A protein surface that mixes large aromatic and aliphatic side chains with charged ones poses an awkward chemical problem. A partner has to cover the oily parts closely enough to exclude water, without burying a charge that has nothing to pair with. The surface in this case belonged to a bacterial DUF2867 domain-containing protein, and the partner was an 82-residue minibinder.

Target sequence: MLIDQLLPNFDIQARYQIDIDAPVERAYAVARHHDMRDSFIIRWLCRLRGLPKSSLTFEGMFKLGFVQLADKPSQEIVFGLVGRFWTPSPQILRIQADDFLTFNQPGFAKVVGNIAFMPRSDAMGVRVSTETRVRCFGNSSRRAFRLYWLLIAPFSGIIRKEWLRLIKHRAEAR

Starting binder: MKEIRFYVEDEELGVSFTLEIKDGEVYVSSNDKELQRLLIGRLKLFKKIAEEEGVSDDEEEELLKFATEMFAEGYLEYLKDR

Here is the predicted structure of the unmutated complex.
């Protein structure tokens, strides 16, 4: 997995998966063009963080400061973000992919997320998974993020499951 | 220790809650009993961990207010979509 190379050490990890009855190339194409504007959970996050609705598309995420770290078609897409996510003014840093691997400034956290595509054995479908990893730099930021995550984690999980559900729905609709 | 009180409301659902911090203690009241139950349990764990980690009063207060607001708003949006 490319995510293992991009953030091998982390303080927080979450994984979700769904089985999709569609060709892997179709599921990958849907994921590349996803639109989360209909998701209530994503709308909630945008409202609370002051994000525009345009950021609810895959391409719109990059306007917020997400960087694509890797893209292996029909296998894995990895994206990253750097900021102080546990604060109301999250200080998201604009960072290039080449600089992401070595970034370690105290007071910040790095987030790496992926979406991975695994053909199911003799089935005509694909297992699609998403993993999120967070690494905090500095004891103060790690402590603050862990407390923040204690209250937020249930809704982060709902958002990831909603994302996978939308991909499944659209990939299977052909 | 500073006393803090804030209020979250959704008129469409008729749901509200109040969070209050007095003398280092956290009080939650709500007309939605499930919201109240979920918050109280997580806030007790939050305070236990914050004390064990030696978090300053100012840092604890800021994190508590922000994270509780996000949780409450998320729960209210979830109810609208049920």
């Amino acid at each position: 997995m490319l995510i293992d190379q991009l953030l091998p050490n982390f303080d927080i990890q979450a994984r979700y998966q769904i089985d999709i009855d569609a060709p892997v190339e179709r599921a990958y194409a849907v994921a590349r063009h996803h639109d989360m504007r209909d998701s209530f959970i994503i709308r909630w996050l945008c409202r609370l963080r002051g994000l525009p609705k345009s950021s609810l598309t895959f391409e719109g995420m990059f306007k917020l400061g997400f960087v694509q770290l890797a893209d292996k078609p029909s296998q894995e897409i990895v994206f990253g973000l750097v900021g102080r996510f546990w604060t109301p003014s999250p200080q998201i840093l604009r960072i290039q992919a080449d600089d992401f691997l070595t970034f370690n400034q105290p007071g910040f956290a790095k987030v790496v997320g992926n979406i991975a595509f695994m053909p199911r054995s003799d089935a005509m479908g694909v297992r699609v998974s998403t993993e999120t990893r967070v690494r905090c730099f500095g004891n103060s930021s790690r402590r603050a993020f862990r407390l923040y995550w204690l209250l937020i984690a249930p809704f982060s999980g709902i958002i990831r499951k909603e994302w996978l559900r939308l991909i499944k729905h659209r990939a299977e609709a052909r | 220790m500073k006393e803090i009180r804030f209020y979250v409301e959704d008129e469409e659902l008729g749901v509200s809650f109040t969070l209050e911090i007095k003398d280092g203690e956290v009080y939650v009241s709500s007309n939605d009993k499930e919201l109240q139950r979920l918050l109280i349990g997580r806030l007790k764990l939050f305070k236990k961990i914050a004390e064990e980690e030696g978090v300053s009063d100012d840092e604890e207060e800021e994190l508590l207010k922000f994270a509780t607001e996000m949780f409450a708003e998320g729960y209210l949006e979830y109810l609208k979509d049920r």

Nothing was measured at the bench: all structures and all effects on binding were computed. The starting binder had no reliably modelled position on the target, and it served as the running best when the trials began.

Trial 1 combined Phe17Leu and Glu51Lys, and the mutant was classified as affinity-enhancing in the prediction. The binder now had a defined pose, yet neither Leu17, on its second strand, nor Lys51, on its first helix, kept in steady contact with the target. The contacts therefore did not explain the gain. Both mutations were carried forward.

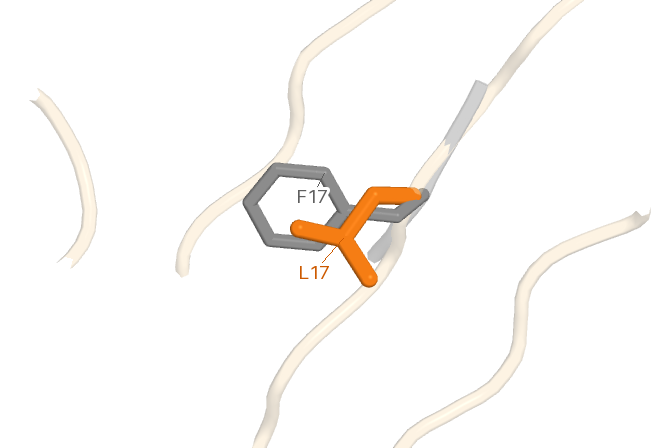
Phe17Leu, with the old binder laid onto the new pose and no target residue near enough to draw; close-ups show old side chains in gray, new ones in orange and target residues in blue. Only one of the repeated predictions is pictured each time, with dashes for its possible hydrogen bonds; a bond that most other predictions lack is treated as absent in the text.

In trial 2, the Phe66Ile and Met70Lys variant was compared with the running best, and its predicted binding was judged far worse. On the binder's second helix, Phe66 had rested against target Trp86, Thr87, Pro88 and Tyr148, and Met70 against target Trp44 and Tyr148. The variant had no dependable pose. Removing a flat ring and putting a charge among aromatics could each have disrupted this packing, and the pair was discarded.

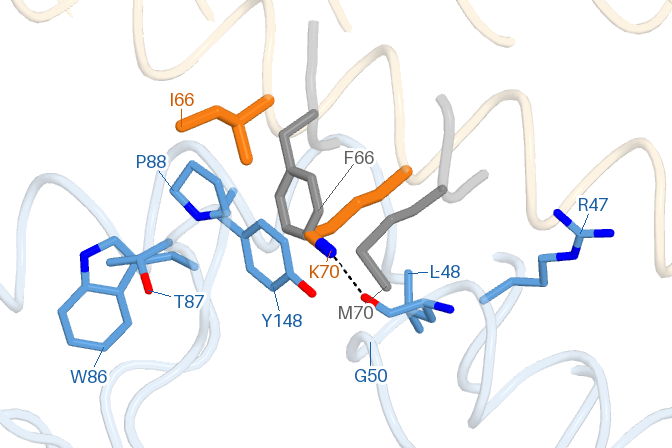
Phe66Ile and Met70Lys with target Leu48, Trp86, Thr87, Pro88 and Tyr148.

Trial 3 made the Glu59Trp and Met70Val variant, which was expected to bind the target far worse. Binder Glu59, on the second helix, had formed a salt bridge with target Arg143, which tryptophan cannot do. Valine is shorter than methionine and may have fallen short of target Trp44 and Tyr148. The model could no longer place the binder with confidence, and neither mutation was kept.

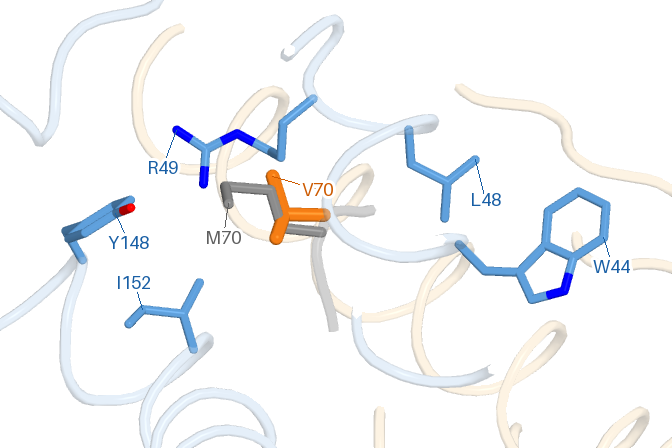
Met70Val with target Trp44, Leu48, Tyr148 and Ile152.

After Glu53Gln and Phe66Asp in trial 4, predicted affinity for the target was greatly reduced. Glu53, on the binder's first helix, had lain against target Arg143, and glutamine kept its shape while removing its charge. Aspartate was the harsher substitution, offering a small charged group to the target's Trp86 loop in place of a ring. No reliable pose survived, and the running best stood.

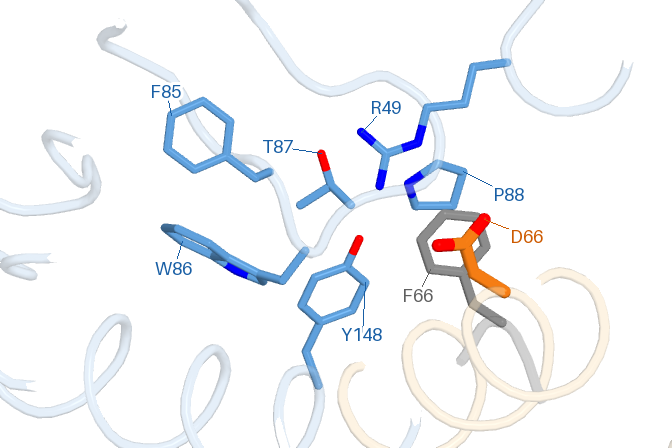
Phe66Asp with target Phe85, Trp86, Thr87, Pro88 and Tyr148.

With Phe46Val and Gly74Phe in trial 5, the binder was predicted to bind much less readily. Phe46, on its first helix, had covered target Leu147 and Leu151, while Gly74, on its second, had only grazed target Phe40, Trp44 and Phe155. The variant lacked a settled pose and was dropped. Valine may have left a gap at one site, and phenylalanine may have crowded the other.

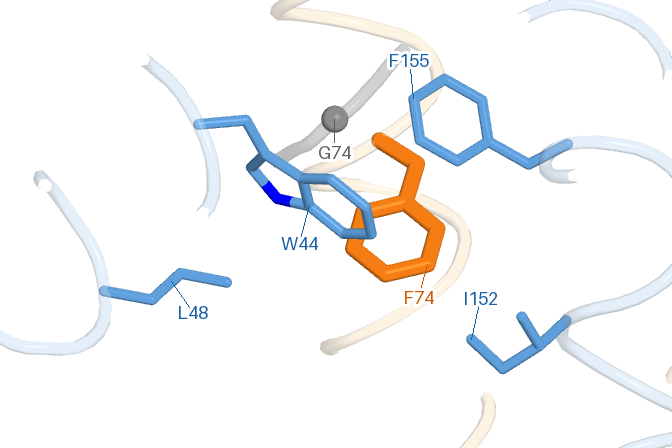
Gly74Phe, with the variant laid onto the earlier pose, beside target Trp44, Leu48, Ile152 and Phe155.

Trial 6 paired Glu59Leu with Met70Ile, and the prediction put it far behind the running best. Leucine could not maintain the salt bridge to target Arg143. Isoleucine kept position 70 hydrophobic, but its branch next to the backbone may have fitted poorly against target Trp44 and Tyr148. The pose became uncertain and the pair was rejected. As in trial 3, the two positions changed together, so neither could be blamed alone.

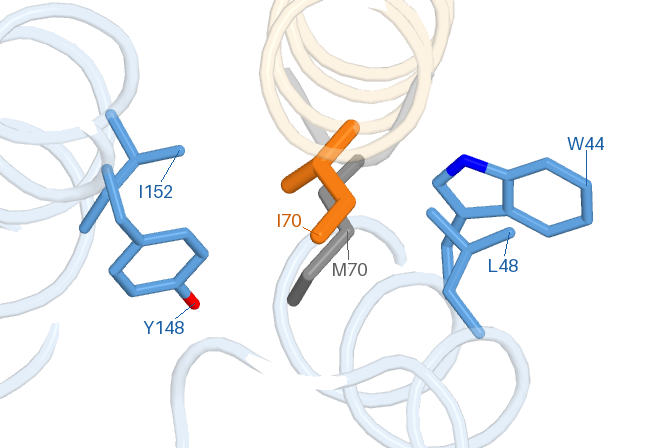
Met70Ile with target Trp44, Leu48, Tyr148 and Ile152.

The Gly74Val and Asp81Tyr mutant of trial 7 was classed as affinity-reducing by the model. Asp81, near the end of the binder's second helix, had made a salt bridge to target Arg43. Tyrosine gave up that charge, while valine added bulk where glycine had allowed a close approach to target Trp44 and Phe155. Either might explain why no trustworthy pose emerged, and both were set aside.

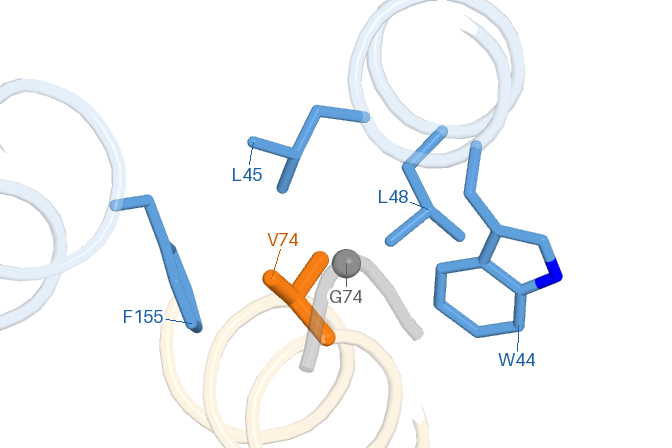
Gly74Val with target Trp44, Leu45, Leu48 and Phe155.

In trial 8, Leu64Thr and Glu73Lys were weighed against the running best, and binding was computed to be worse. Both sat on the binder's second helix, where Leu64 had brushed target Leu151 and Glu73 had brushed target Trp44. Such light contacts hardly accounted for the loss of a firm pose. Threonine may have weakened the helix, or lysine may have been repelled by nearby target arginines. Neither was retained.

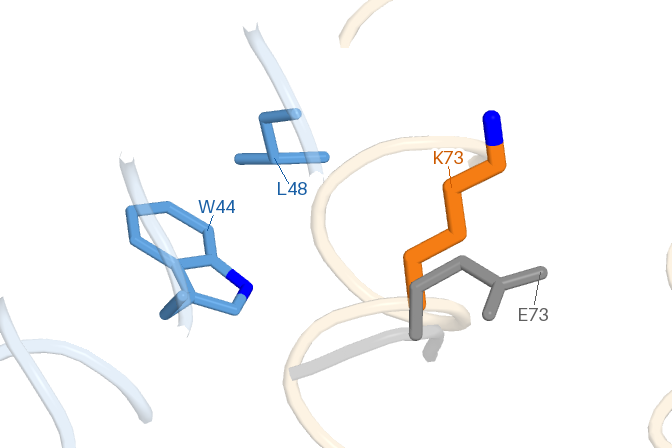
Glu73Lys with target Trp44 and Leu48.

Trial 9 produced the Phe6Ile and Met70Leu variant, which was expected to bind the target better. Position 6, on the binder's first strand, had no lasting target contact before or after. Leu70 kept methionine's contacts with target Trp44 and Tyr148, added Leu48 and Ile152, and made a backbone hydrogen bond to Trp44. Leucine branches farther from the backbone than valine or isoleucine and suits helices better, which may have helped it fill this hollow, although Phe6Ile could also have contributed. The variant became the running best.

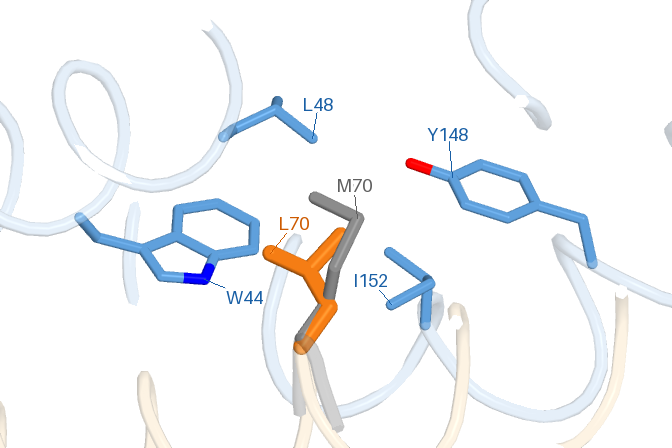
Met70Leu with target Trp44, Leu48, Tyr148 and Ile152.

Following Leu17Phe and Asp81Asn in trial 10, modelled affinity was improved. Binder position 17 regained its original residue and still had no steady target contact. Asn81 lay against target Phe40, as aspartate had, and exchanged the salt bridge to target Arg43 for a hydrogen bond. A neutral amide may be easier to shelter beside an aromatic ring, but the two effects were not separated. Both mutations were kept.

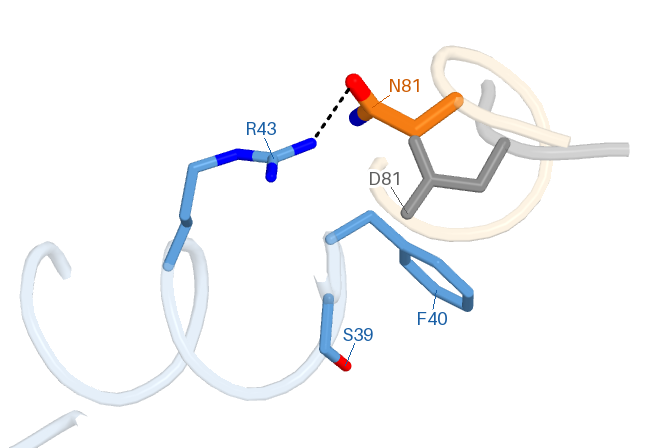
Asp81Asn with target Ser39, Phe40 and Arg43.

Carrying Leu43Tyr and Glu73Pro in trial 11, the binder was predicted to engage the target far less readily. Tyr43, on its first helix, met target Leu151 just as leucine had. Pro73 pressed on target Trp44, where glutamate had only skimmed Trp44 and Leu48. Elsewhere, binder Phe71 shifted from target Pro154 to Ile152, and binder Glu77 gained contact with target Phe40. Proline lacks the backbone hydrogen that a helix needs, so it may have distorted the second helix. The running best was unchanged.

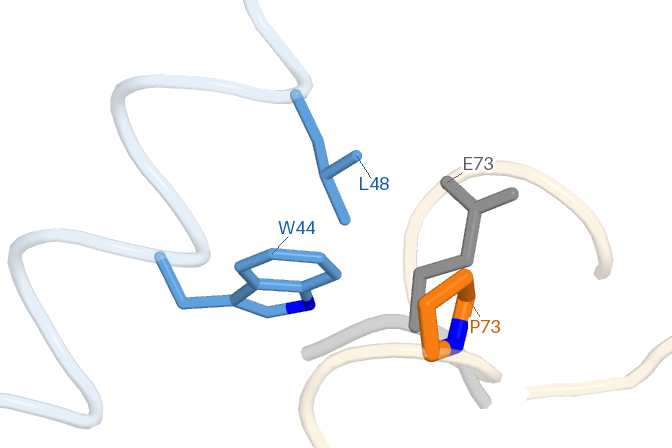
Glu73Pro with target Trp44 and Leu48.

Trial 12 joined Ile4Phe to Leu64Met, and the prediction placed it ahead of the running best. Position 4, on the binder's first strand, had no persistent target contact with either residue, and Met64 touched target Leu151 as faintly as leucine had. The contacts offered no explanation, though better packing within the binder was a possibility. Both mutations went forward.

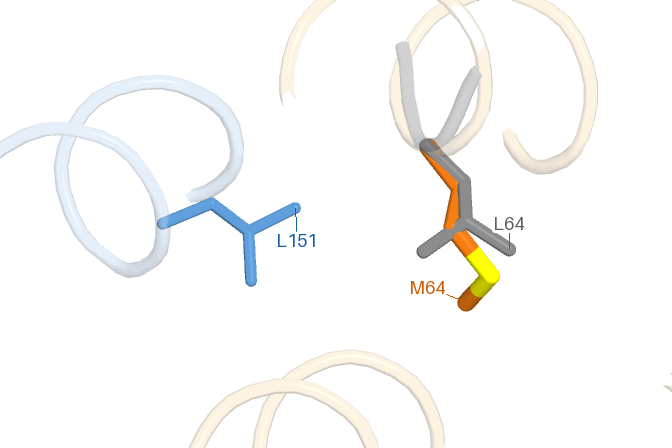
Leu64Met with target Leu151.

The Gln36Leu and Glu69Arg mutant of trial 13 was classified as roughly affinity-neutral in the computation. Neither position 36, on the binder's first helix, nor position 69, on its second, held a steady target contact before or after. That was consistent with their tolerating a loss of polarity and a reversal of charge. The running best stayed in place.

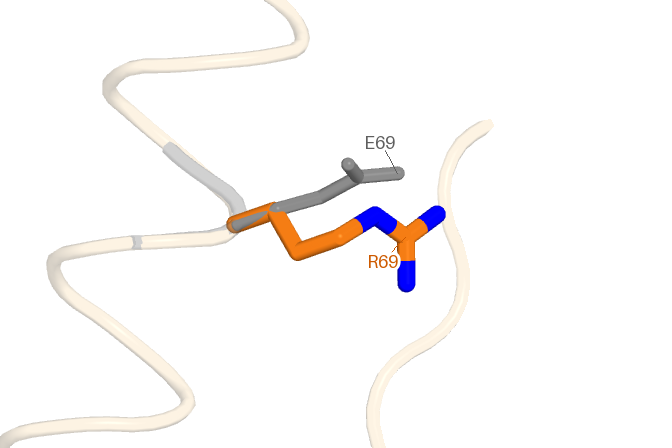
Glu69Arg, with no target residue near enough to draw.

In trial 14, the Glu73Val and Tyr78Leu variant was set against the running best, and its predicted binding was judged far worse. Binder position 73 moved its contact from target Trp44 to Arg47 and Leu48. On the same helix, Tyr78 had spanned target Phe40, Ile158 and Glu162, whereas Leu78 reached only Phe155 and Ile158. Binder Tyr75 also lost target Ile158. Leucine probably could not replace a long ring with a polar tip, though valine may have shared the blame. Both were discarded.

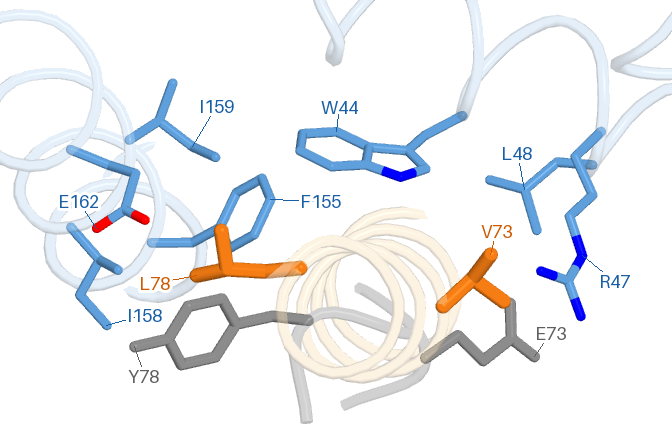
Tyr78Leu and Glu73Val with target Trp44, Arg47, Leu48, Phe155, Ile158 and Glu162.

Trial 15 made the Arg42Val and Leu63Tyr variant, which was expected to bind the target worse. Arg42, on the binder's first helix, had hydrogen-bonded to the backbone of target Leu150 and leaned on Pro154. Leu63, on its second, had nestled among target Trp86, Ala144 and Leu147. The variant adopted a different pose, with Val42 on target Phe155 and Tyr63 touching and hydrogen-bonding to target Trp44. Losing a polar anchor or overfilling the leucine's site could have driven the move, and the variant was not kept.

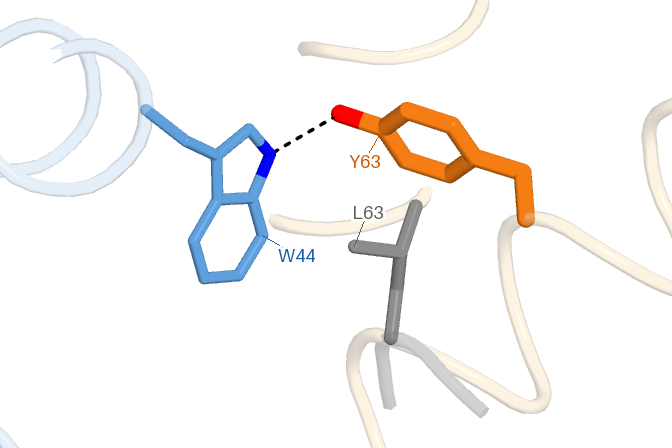
Leu63Tyr beside target Trp44, with the old binder laid onto the new pose.

After Leu70His and Gly74Val in trial 16, computed affinity was sharply reduced. Histidine put a polar ring where binder Leu70 had fitted among target Trp44, Leu48, Tyr148 and Ile152. Valine again enlarged a position that lay close to target Trp44 and Phe155. No convincing pose remained, and the pair was rejected.

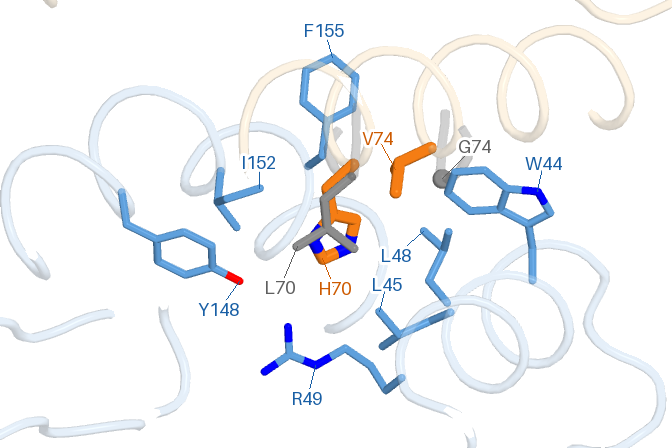
Leu70His and Gly74Val with target Trp44, Leu48, Tyr148, Ile152 and Phe155.

The best design overall came from trial 12. It carried Ile4Phe, Phe6Ile, Glu51Lys, Leu64Met, Met70Leu and Asp81Asn, had a confidently modelled interface, and was predicted to bind far better than the start.

Final binder: MKEFRIYVEDEELGVSFTLEIKDGEVYVSSNDKELQRLLIGRLKLFKKIAKEEGVSDDEEEELMKFATELFAEGYLEYLKNR

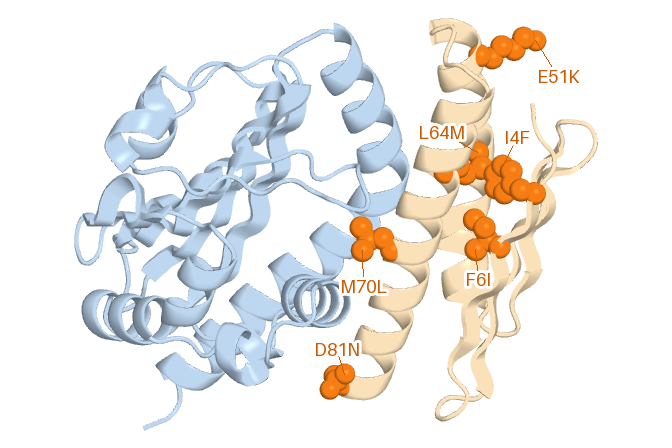
The final complex, with the target in pale blue, the binder in pale orange and side chains that differ from the start as orange spheres.

For this target, the predictions favored a broad hydrophobic face built from both binder helices. On the second helix, that meant leucine at 63 and phenylalanine at 66 against the target's Trp86 loop, leucine at 70 between target Trp44 and Tyr148, Phe71 on target Pro154 and Phe155, and tyrosines at 75 and 78 over target Ile158. On the first, binder Leu43, Leu45, Phe46 and Ile49 covered the patch formed by target Leu147, Leu150 and Leu151.

Around that face, the favored design placed polar partners: binder Glu59 and Glu77 paired with target Arg143 and Arg47, and binder Arg42 bonded to the backbone of target Leu150. Position 81 accepted a small neutral amide beside target Phe40.

Because mutations always came in pairs, the warnings were inferences. The predictions disfavored variants that put a side chain at binder position 74, gave up the rings at 46, 66 or 78, replaced the glutamates at 59 or 73, or placed a polar, charged or beta-branched residue at 70.